Stepwise redesign of a three-helix minibinder against a DUF305 domain-containing protein

The target is a DUF305 domain-containing protein from Pseudomonadota, and the sequence shown may be one domain of it. DUF marks a domain of unknown function.

Target sequence: MKFSLFLGAMLWCCTATVSAQHAGHHGATAPPASFIASSDRPYASLADDAMAIMDDGMRRAPTTGDPAHDFMSMMIPHHQGAIDMAKAILVHSNDRELRNLAQGIIVEQQNEINVMRAWLQRYQAAHGARADSTNADTRKDSHATH

The site is helical and runs from Q80 to N114. It mixes nonpolar side chains (L90, V91, I106, V107), amides (N100, Q103, Q110, N111, N114), bases (K87, R96, R99) and acids (D84, E108). Every structure and every outcome described here is computed by a structure prediction model; no assay has measured any of them.

The binder is a 73-residue minibinder.

Starting design: MSDDDDEEYFRLRAKFRRAGRRILRRTGDPELYERFRRIAAAALRSRNDDSYWALRMMLDDYYDEFVDEDDDD

Backbone model:
């Protein structure tokens, strides 16, 4: 008995209408905890995972209301999503030019993530220097700052 | 800045230097060599597993073209 067969009848229609027409209908459910690229999975499934993980990371990105902080905080998961999609195509394509582009995306965006993390580290040190009374890292961090 | 990352860094750097010289020698294409060098330097600077994975795949792509003659001394 093939449960996926009845899925083809109804969900196929829904999938067809949702797949490309309405950019942005992602993340109906919790995404996978981490991205794993494997050629055993279809590229479309890998791309969906990368998008879902990115969307969740961007929604959960810490904010303080300072535009510089909030930009850096959100762009890290955004860049990781681009990296994950590049990994997905690298396990599915033998096109040399495409592979070189994807490899470049991974290394360049990772370096930008490192820059953003270093900037955030300095930001936290400058604002953590106001010294929460509990050096024990009470998690009254961003919640209480307004 | 783990010790494992330092070992991987030096291993990839050595492999990149050998591959880069082969690319230039076999193709005579200095622009290809410069692009390869920039990507490898960026990956080594990032010190990140995804960047190392990408660099390793790029090296494998180019090594497959150049027949491994004496890849390890």
């Amino acid at each position: 008995m093939k449960f996926s067969l009845f899925l083809g009848a109804m969900l196929w229609c829904c999938t067809a209408t949702v797949s490309a027409q309405h950019a942005g209908h992602h993340g109906a459910t919790a995404p996978p905890a981490s991205f794993i690229a494997s050629s055993d999975r279809p590229y479309a499934s890998l791309a969906d995972d990368a998008m879902a993980i990115m969307d969740d990371g961007m929604r959960r990105a810490p904010t303080t209301g300072d535009p510089a902080h909030d930009f850096m905080s959100m762009m890290i998961p955004h860049h990781q999503g681009a990296i994950d999609m590049a990994k997905a195509i690298l396990v599915h394509s033998n096109d040399r030019e495409l592979r070189n582009l994807a490899q470049g995306i991974i290394v360049e965006q990772q370096n930008e993530i490192n820059v953003m993390r270093a900037w955030l580290q300095r930001y936290q040190a400058a604002h953590g220097a106001r010294a929460d009374s509990t050096n024990a890292d009470t998690r009254k961090d961003s919640h209480a700052t307004h | 800045m783990s010790d494992d990352d330092d070992e991987e860094y030096f291993r990839l750097r050595a492999k990149f230097r050998r591959a880069g010289r082969r690319i230039l020698r076999r193709t005579g294409d200095p622009e290809l060599y410069e692009r390869f060098r920039r990507i490898a330097a960026a990956a080594l600077r990032s010190r990140n597993d995804d960047s190392y994975w990408a660099l390793r795949m790029m090296l494998d792509d180019y090594y497959d073209e150049f027949v491994d003659e004496d890849d390890d001394d």

Its helices 2 and 3 face the target. On helix 3, W53 covers K87, L90, V91 and I106, while D50 and D61 pair with K87 and R99. On helix 2, the small residues I39, A42, A43 and S46 lie along G104, V107, N111 and N114. Each step below tests one swap or several together against the incumbent, the best design so far.

The first step is S51A, at the start of binder helix 3. It scores level with the incumbent, which stays. S51 rests against target V107, and A51 keeps only light contact with V107 and I106. The serine hydroxyl makes no hydrogen bond to the target in the model, which probably explains why losing it matters so little.

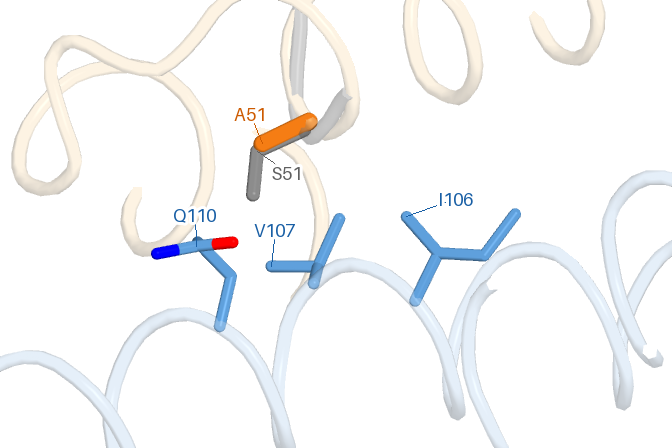
S51A in close-up, with the old side chain gray, the new one orange and target residues I106, V107 and Q110 blue. Dashes in these pictures mark polar contacts in a single prediction; a bond that most other predictions lack is treated as absent in the text.

The second step is I39M, on binder helix 2. It too scores about the same, and isoleucine is retained. I39 touches only target G104, whereas the longer M39 also reaches Q103 and V107. Elsewhere, A43 loses its contact with V107 and E65 its packing on R96, so the gains may simply be offset.

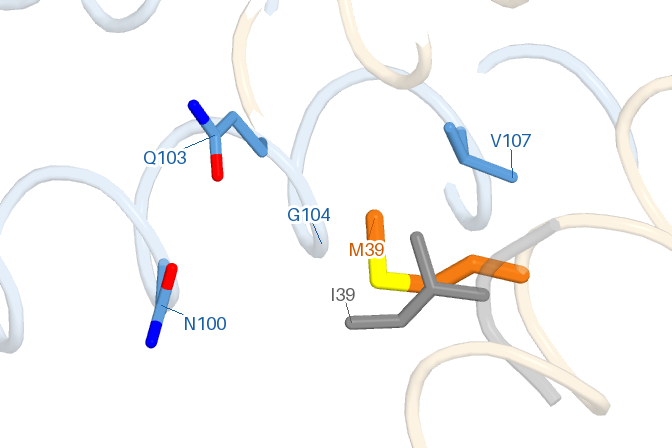
I39M beside target residues N100, Q103, G104 and V107.

Next comes D61Q, on binder helix 3. It scores below the incumbent and is not kept. D61 forms a salt bridge with target R99 and a hydrogen bond to Q103; with Q61 the model finds no pose it trusts. Glutamine is polar but uncharged, so the likely cost is the lost negative charge opposite an arginine.

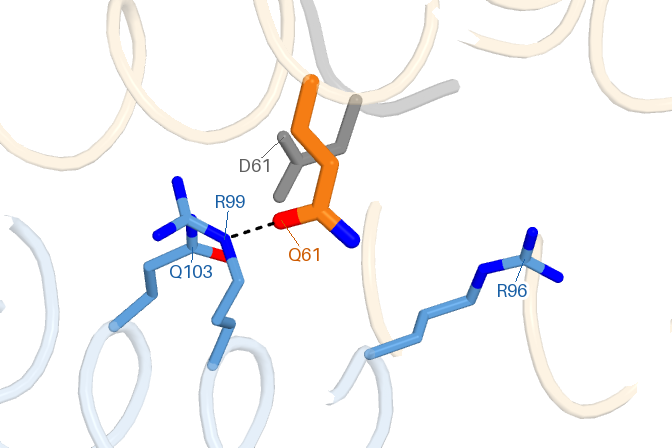
D61Q beside target residues R96, R99 and Q103.

The fourth step is A42F, in the middle of binder helix 2. The result is a tie, and the incumbent keeps its alanine. A42 packs on target V107, and its backbone hydrogen-bonds to N111. F42 spreads over V107, E108 and N111, but that backbone bond is no longer seen. The site accommodates a large nonpolar side chain here, though without a predicted benefit.

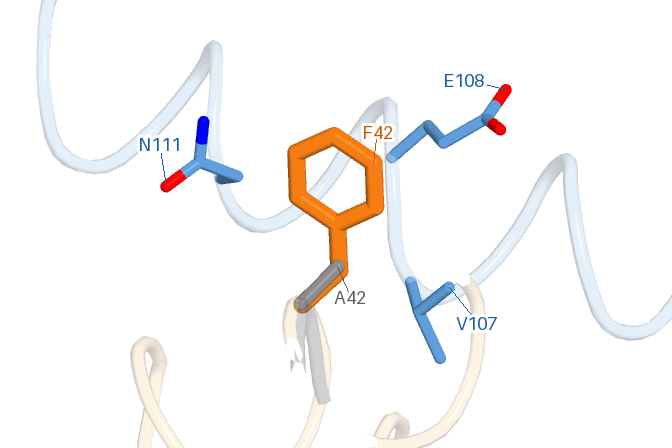
A42F beside target residues V107, E108 and N111.

W53Q, on binder helix 3, is the fifth step. It ranks below the incumbent, so the tryptophan stays. W53 covers target K87, L90, V91 and I106, the broadest nonpolar contact in the design. With Q53, no dependable placement is predicted. A smaller, polar side chain is presumably a poor substitute for a large aromatic against leucine, valine and isoleucine.

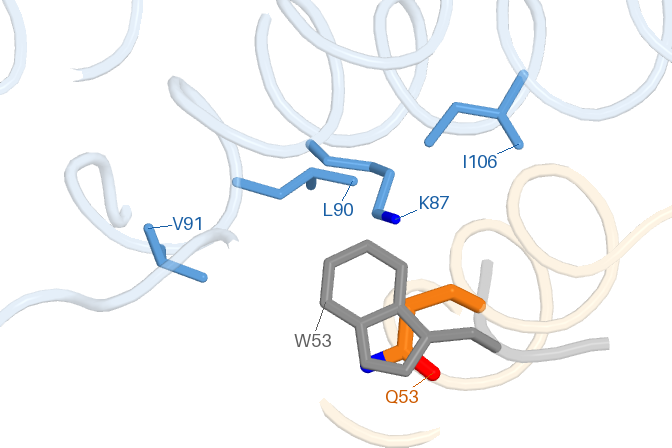
W53Q, with the variant laid onto the earlier design's pose, beside target residues K87, L90, V91 and I106.

The sixth step is A43Y, next to A42 on binder helix 2. It scores worse and is dropped. A43 is a small residue resting on target V107, and the tyrosine variant gives no reliable pose. The likeliest reading is size: a bulky ring may not fit where a methyl group does.

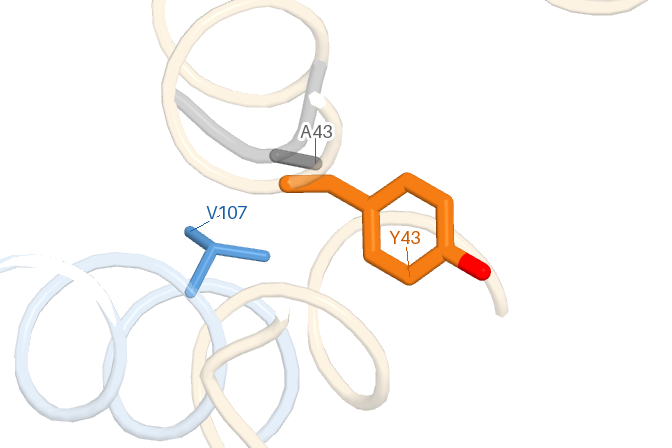
A43Y, with the variant laid onto the earlier design's pose, beside target residue V107.

Step seven joins A42P + A43K + E65K, two swaps on binder helix 2 and one in the loop after helix 3. It scores far below the incumbent, and none of the three is kept. The predicted complex is lost, along with the A42 and A43 contacts to target V107 and the E65 salt bridge to R96. Proline tends to disrupt helices, and E65K puts a positive charge opposite an arginine; either could do harm, but the step cannot separate them.

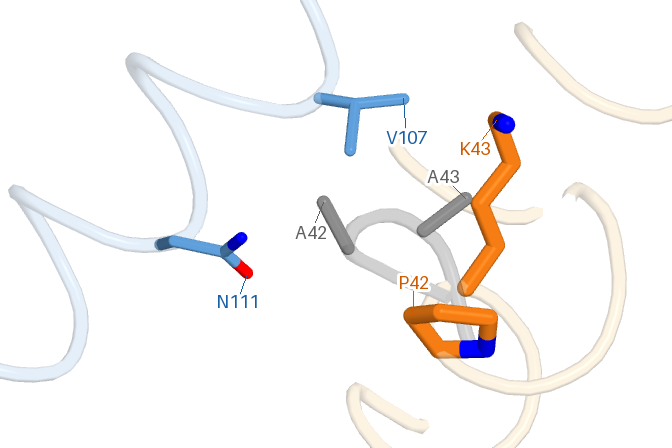
A42P and A43K beside target residues V107 and N111.

The eighth step is M58Q, on binder helix 3. It falls far below the incumbent, and methionine remains. M58 packs on target Q103, while the glutamine variant has no convincing pose. The two side chains are similar in length, so the change is mainly one of polarity, which suggests that a nonpolar residue is preferred here.

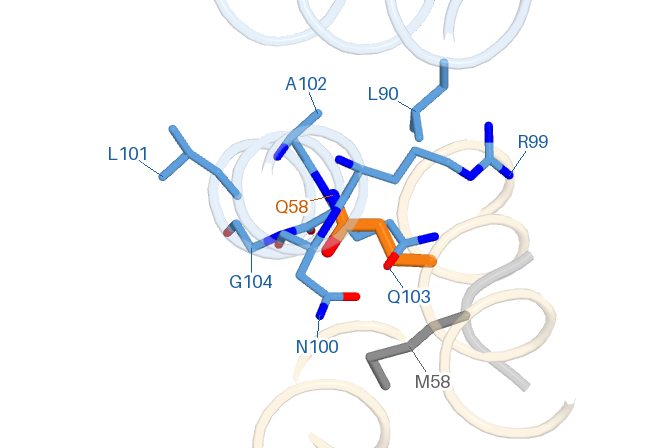
M58Q, with the variant laid onto the earlier design's pose, beside target residues L90, R99, N100, L101, A102, Q103 and G104.

S46N, near the end of binder helix 2, is the ninth step. It scores far above the incumbent and replaces it, so N46 is carried forward. S46 offers target N114 only a backbone hydrogen bond. The N46 side chain hydrogen-bonds to N114 and to the backbone of V107, and packs on Q110 and N111. Contacts from A42, A43 and E65 drop out, yet the design still gains. An amide probably suits this amide-rich stretch.

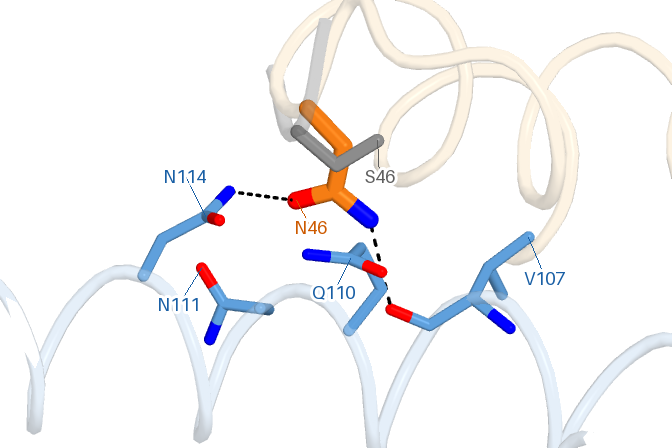
S46N beside target residues V107, Q110, N111 and N114.

Step ten brings R35H + A42L + N48S, two swaps on binder helix 2 and one in the loop that follows. It scores above the incumbent, and all three are carried forward. R35 only grazes target N100, while H35 packs on it and hydrogen-bonds to its backbone. L42 extends the contact from V107 to E108 and N111. S48 gives up a hydrogen bond to Q110 but still packs there. The added contacts at 35 and 42 may outweigh that loss, though the swaps were never scored apart.

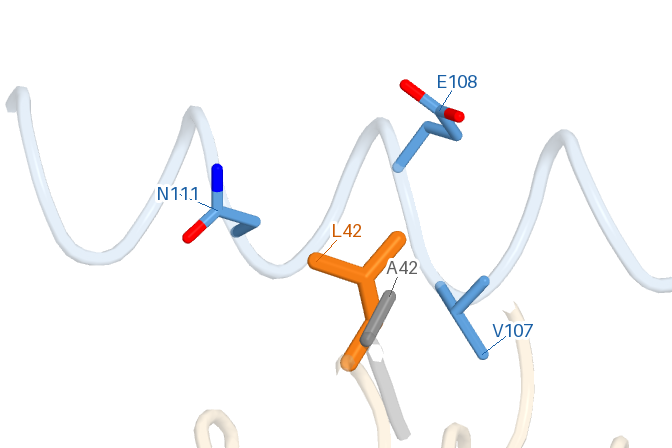
A42L beside target residues V107, E108 and N111.

The eleventh step is P30L, at the start of binder helix 2. It scores below the incumbent, and the proline stays. Neither residue has a lasting contact with the target. I39 loses its packing on target Q103 and D61 its packing on R96, but the contacts do not show why a swap away from the interface would cause this.

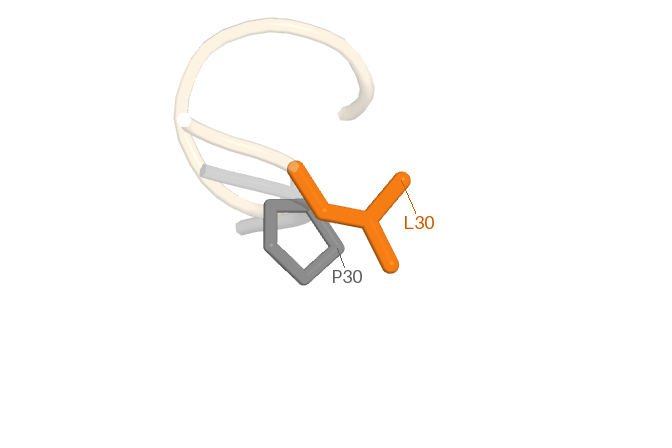
P30L, where no target residue lies close enough to be drawn.

M58F returns to binder position 58. It scores worse, so M58 is retained. The pose survives, and F58 packs on target N100 as well as Q103. More contact without a better score means the contacts do not explain the result; a rigid, bulkier ring may simply fit less well than methionine.

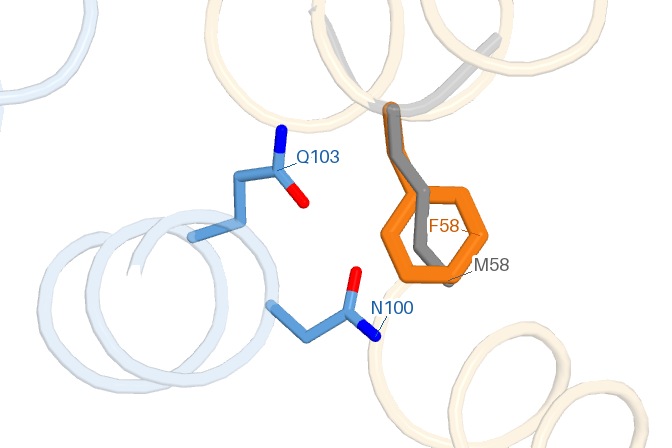
M58F, with the old binder laid onto the new pose, beside target residues N100 and Q103.

The next step is M58Q, tried earlier on the starting design and now placed on the improved one. It again scores below the incumbent and is left out. This time the pose holds, and Q58 still packs on target Q103. H35 loses its packing on N100, and I39 and A54 lose theirs on Q103, while E65 gains a salt bridge with R96. The repeated loss fits a preference for a nonpolar side chain.

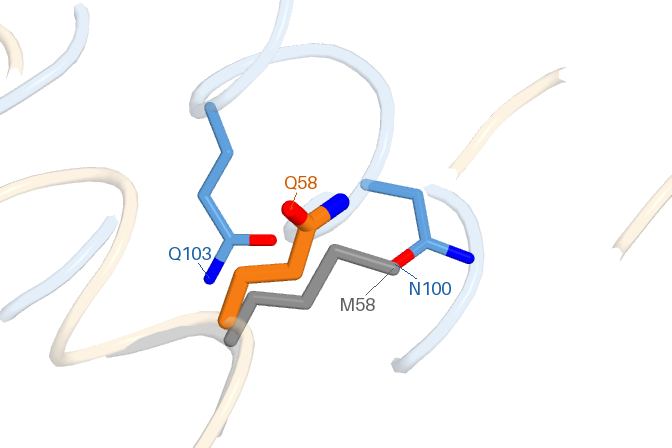
M58Q on the improved design, beside target residues N100 and Q103.

R38Y, on binder helix 2, is the fourteenth step. It scores below the incumbent, and arginine remains. R38 forms a salt bridge with target E108. Y38 packs on E108 and hydrogen-bonds to it, but carries no positive charge. The lost charge pairing is the probable reason.

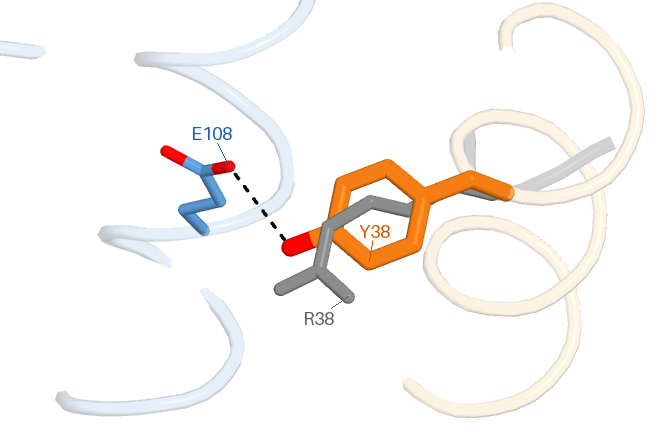
R38Y beside target residue E108.

Step fifteen combines H35I + A54V + M58F, one swap on binder helix 2 and two on helix 3. It scores worse, and none is adopted. I35 loses the hydrogen bond to the backbone of target N100 and barely meets that residue. V54 adds V107 to its contacts with Q103 and I106, and F58 still packs on Q103. D50 also loses its hydrogen bond to Q80. The lost contacts at 35 and 50 are consistent with the drop, but blame cannot be divided.

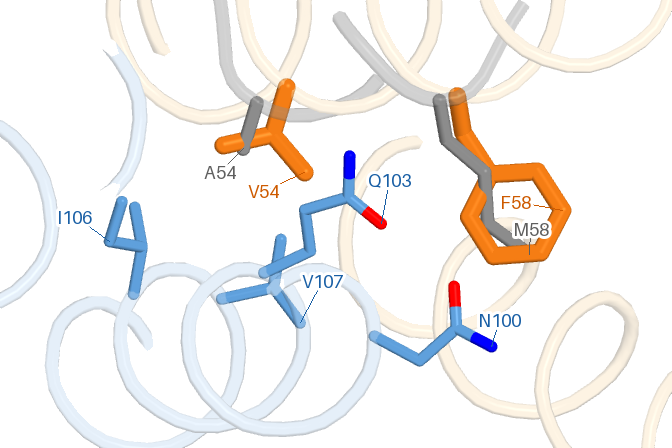
A54V and M58F beside target residues N100, Q103, I106 and V107.

A54F, on binder helix 3, is the sixteenth step. It scores far below the incumbent, which keeps its alanine. A54 packs closely on target Q103 and I106, and the phenylalanine variant yields no credible pose. Alanine is small and phenylalanine large, so crowding is the natural inference.

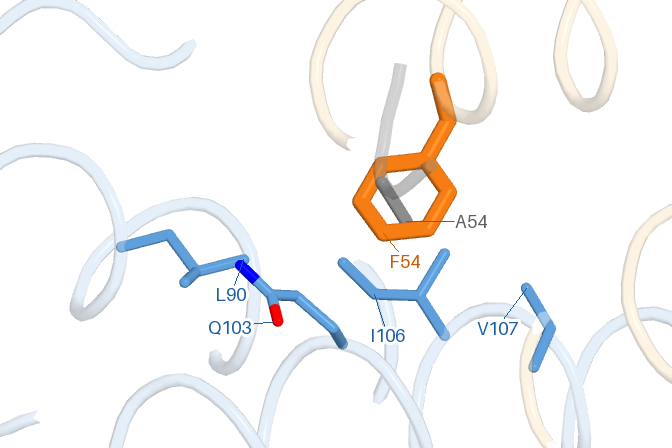
A54F, with the variant laid onto the earlier design's pose, beside target residues L90, Q103, I106 and V107.

Step seventeen tests M57Q + M58F + D70G, two swaps on binder helix 3 and one in the tail. It ranks below the incumbent, and all three are set aside. M57 packs on target L90; Q57 leaves it for Q103. F58 stays on Q103, and position 70 touches nothing before or after. Giving up a nonpolar contact at L90 may contribute, but M58F already scores worse alone.

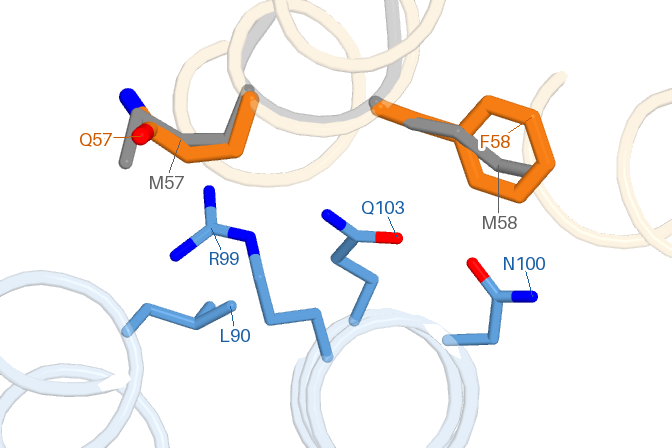
M57Q and M58F beside target residues L90, R99, N100 and Q103.

Step eighteen is F16Y + E31D + M58F, on binder helices 1, 2 and 3 in turn. It scores below the incumbent, and nothing is carried forward. Positions 16 and 31 have no lasting contact with the target. F58 packs on target N100 and Q103, E65 gains a salt bridge with R96, and D50 loses its hydrogen bond to Q80. M58F alone could account for the decline; the other two swaps remain unjudged.

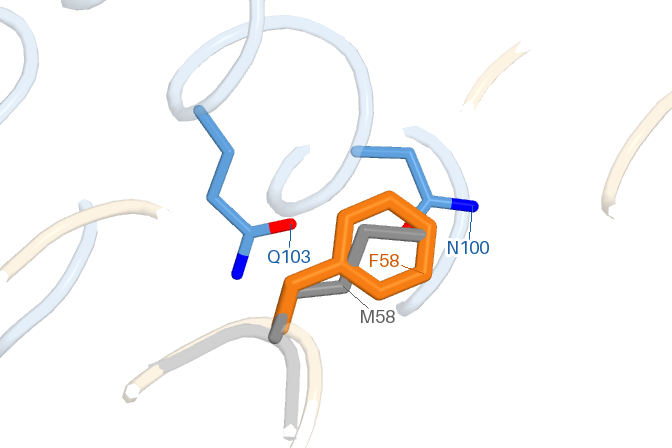
M58F, from the step that also carries F16Y and E31D, beside target residues N100 and Q103.

Step nineteen is L32D + R45F + M58F, two swaps on binder helix 2 and one on helix 3. It scores far below the incumbent, and all three are rejected. L32 and R45 only brush target N100 and N111; D32 loses its touch, and F45 does no more than R45 did. H35 loses its hydrogen bond to the backbone of N100, and I39 its packing on Q103. The fall is larger than for M58F alone, so L32D, R45F or both probably add harm.

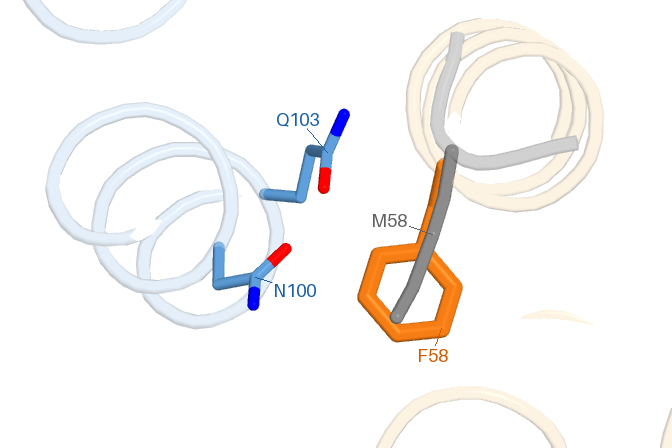
M58F, from the step that also carries L32D and R45F, beside target residues N100 and Q103.

The overall best is therefore the design from step ten, which carries S46N, R35H, A42L and N48S and scores far above the starting design. Its interface is predicted with confidence.

Final design: MSDDDDEEYFRLRAKFRRAGRRILRRTGDPELYEHFRRIAALALRNRSDDSYWALRMMLDDYYDEFVDEDDDD

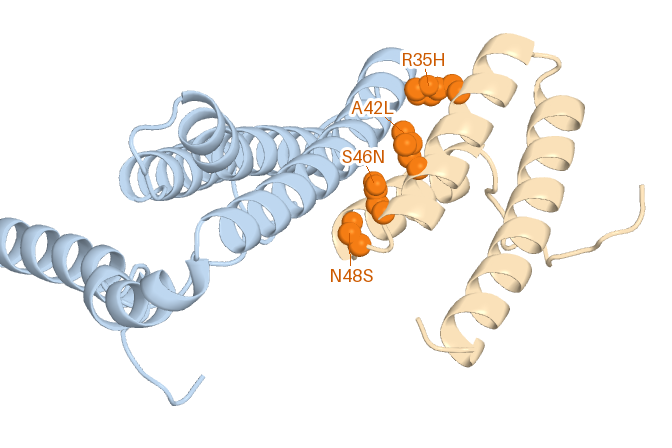
The whole final complex, with the target pale blue, the binder pale orange and the side chains that differ from the start shown as orange spheres.

Taken together, the predictions favor a binder that matches each part of this site with a different kind of side chain. Position 53 wants a large aromatic over target K87, L90, V91 and I106, and glutamine fails there. Position 58 favors methionine: glutamine scores worse on both backgrounds, and phenylalanine scores worse alone and in every combination tried. Position 54 should stay small, since phenylalanine is heavily penalized; valine was tried only in company, so it remains open. Position 43 also seems to want a small residue, on the evidence of tyrosine alone and lysine in a combination.

Charge matters at the edges. D61 should stay acidic opposite target R99, and R38 basic opposite E108, because neutral polar replacements score worse at both. D50 pairs with K87 throughout but was never varied.

The clearest single gain is asparagine at 46, whose side chain bonds within the stretch from V107 to N114. Histidine at 35, leucine at 42 and serine at 48 are favored as a set, with their separate shares unknown. Position 42 tolerates phenylalanine, while proline there appears only in a failed combination. Positions 39 and 51 are forgiving of the one swap each received. What to avoid, then, is bulk at 43 and 54, lost charge at 38 and 61, and polar replacements at 53 and 58. P30 is a reminder that a residue without target contacts can still matter to the prediction.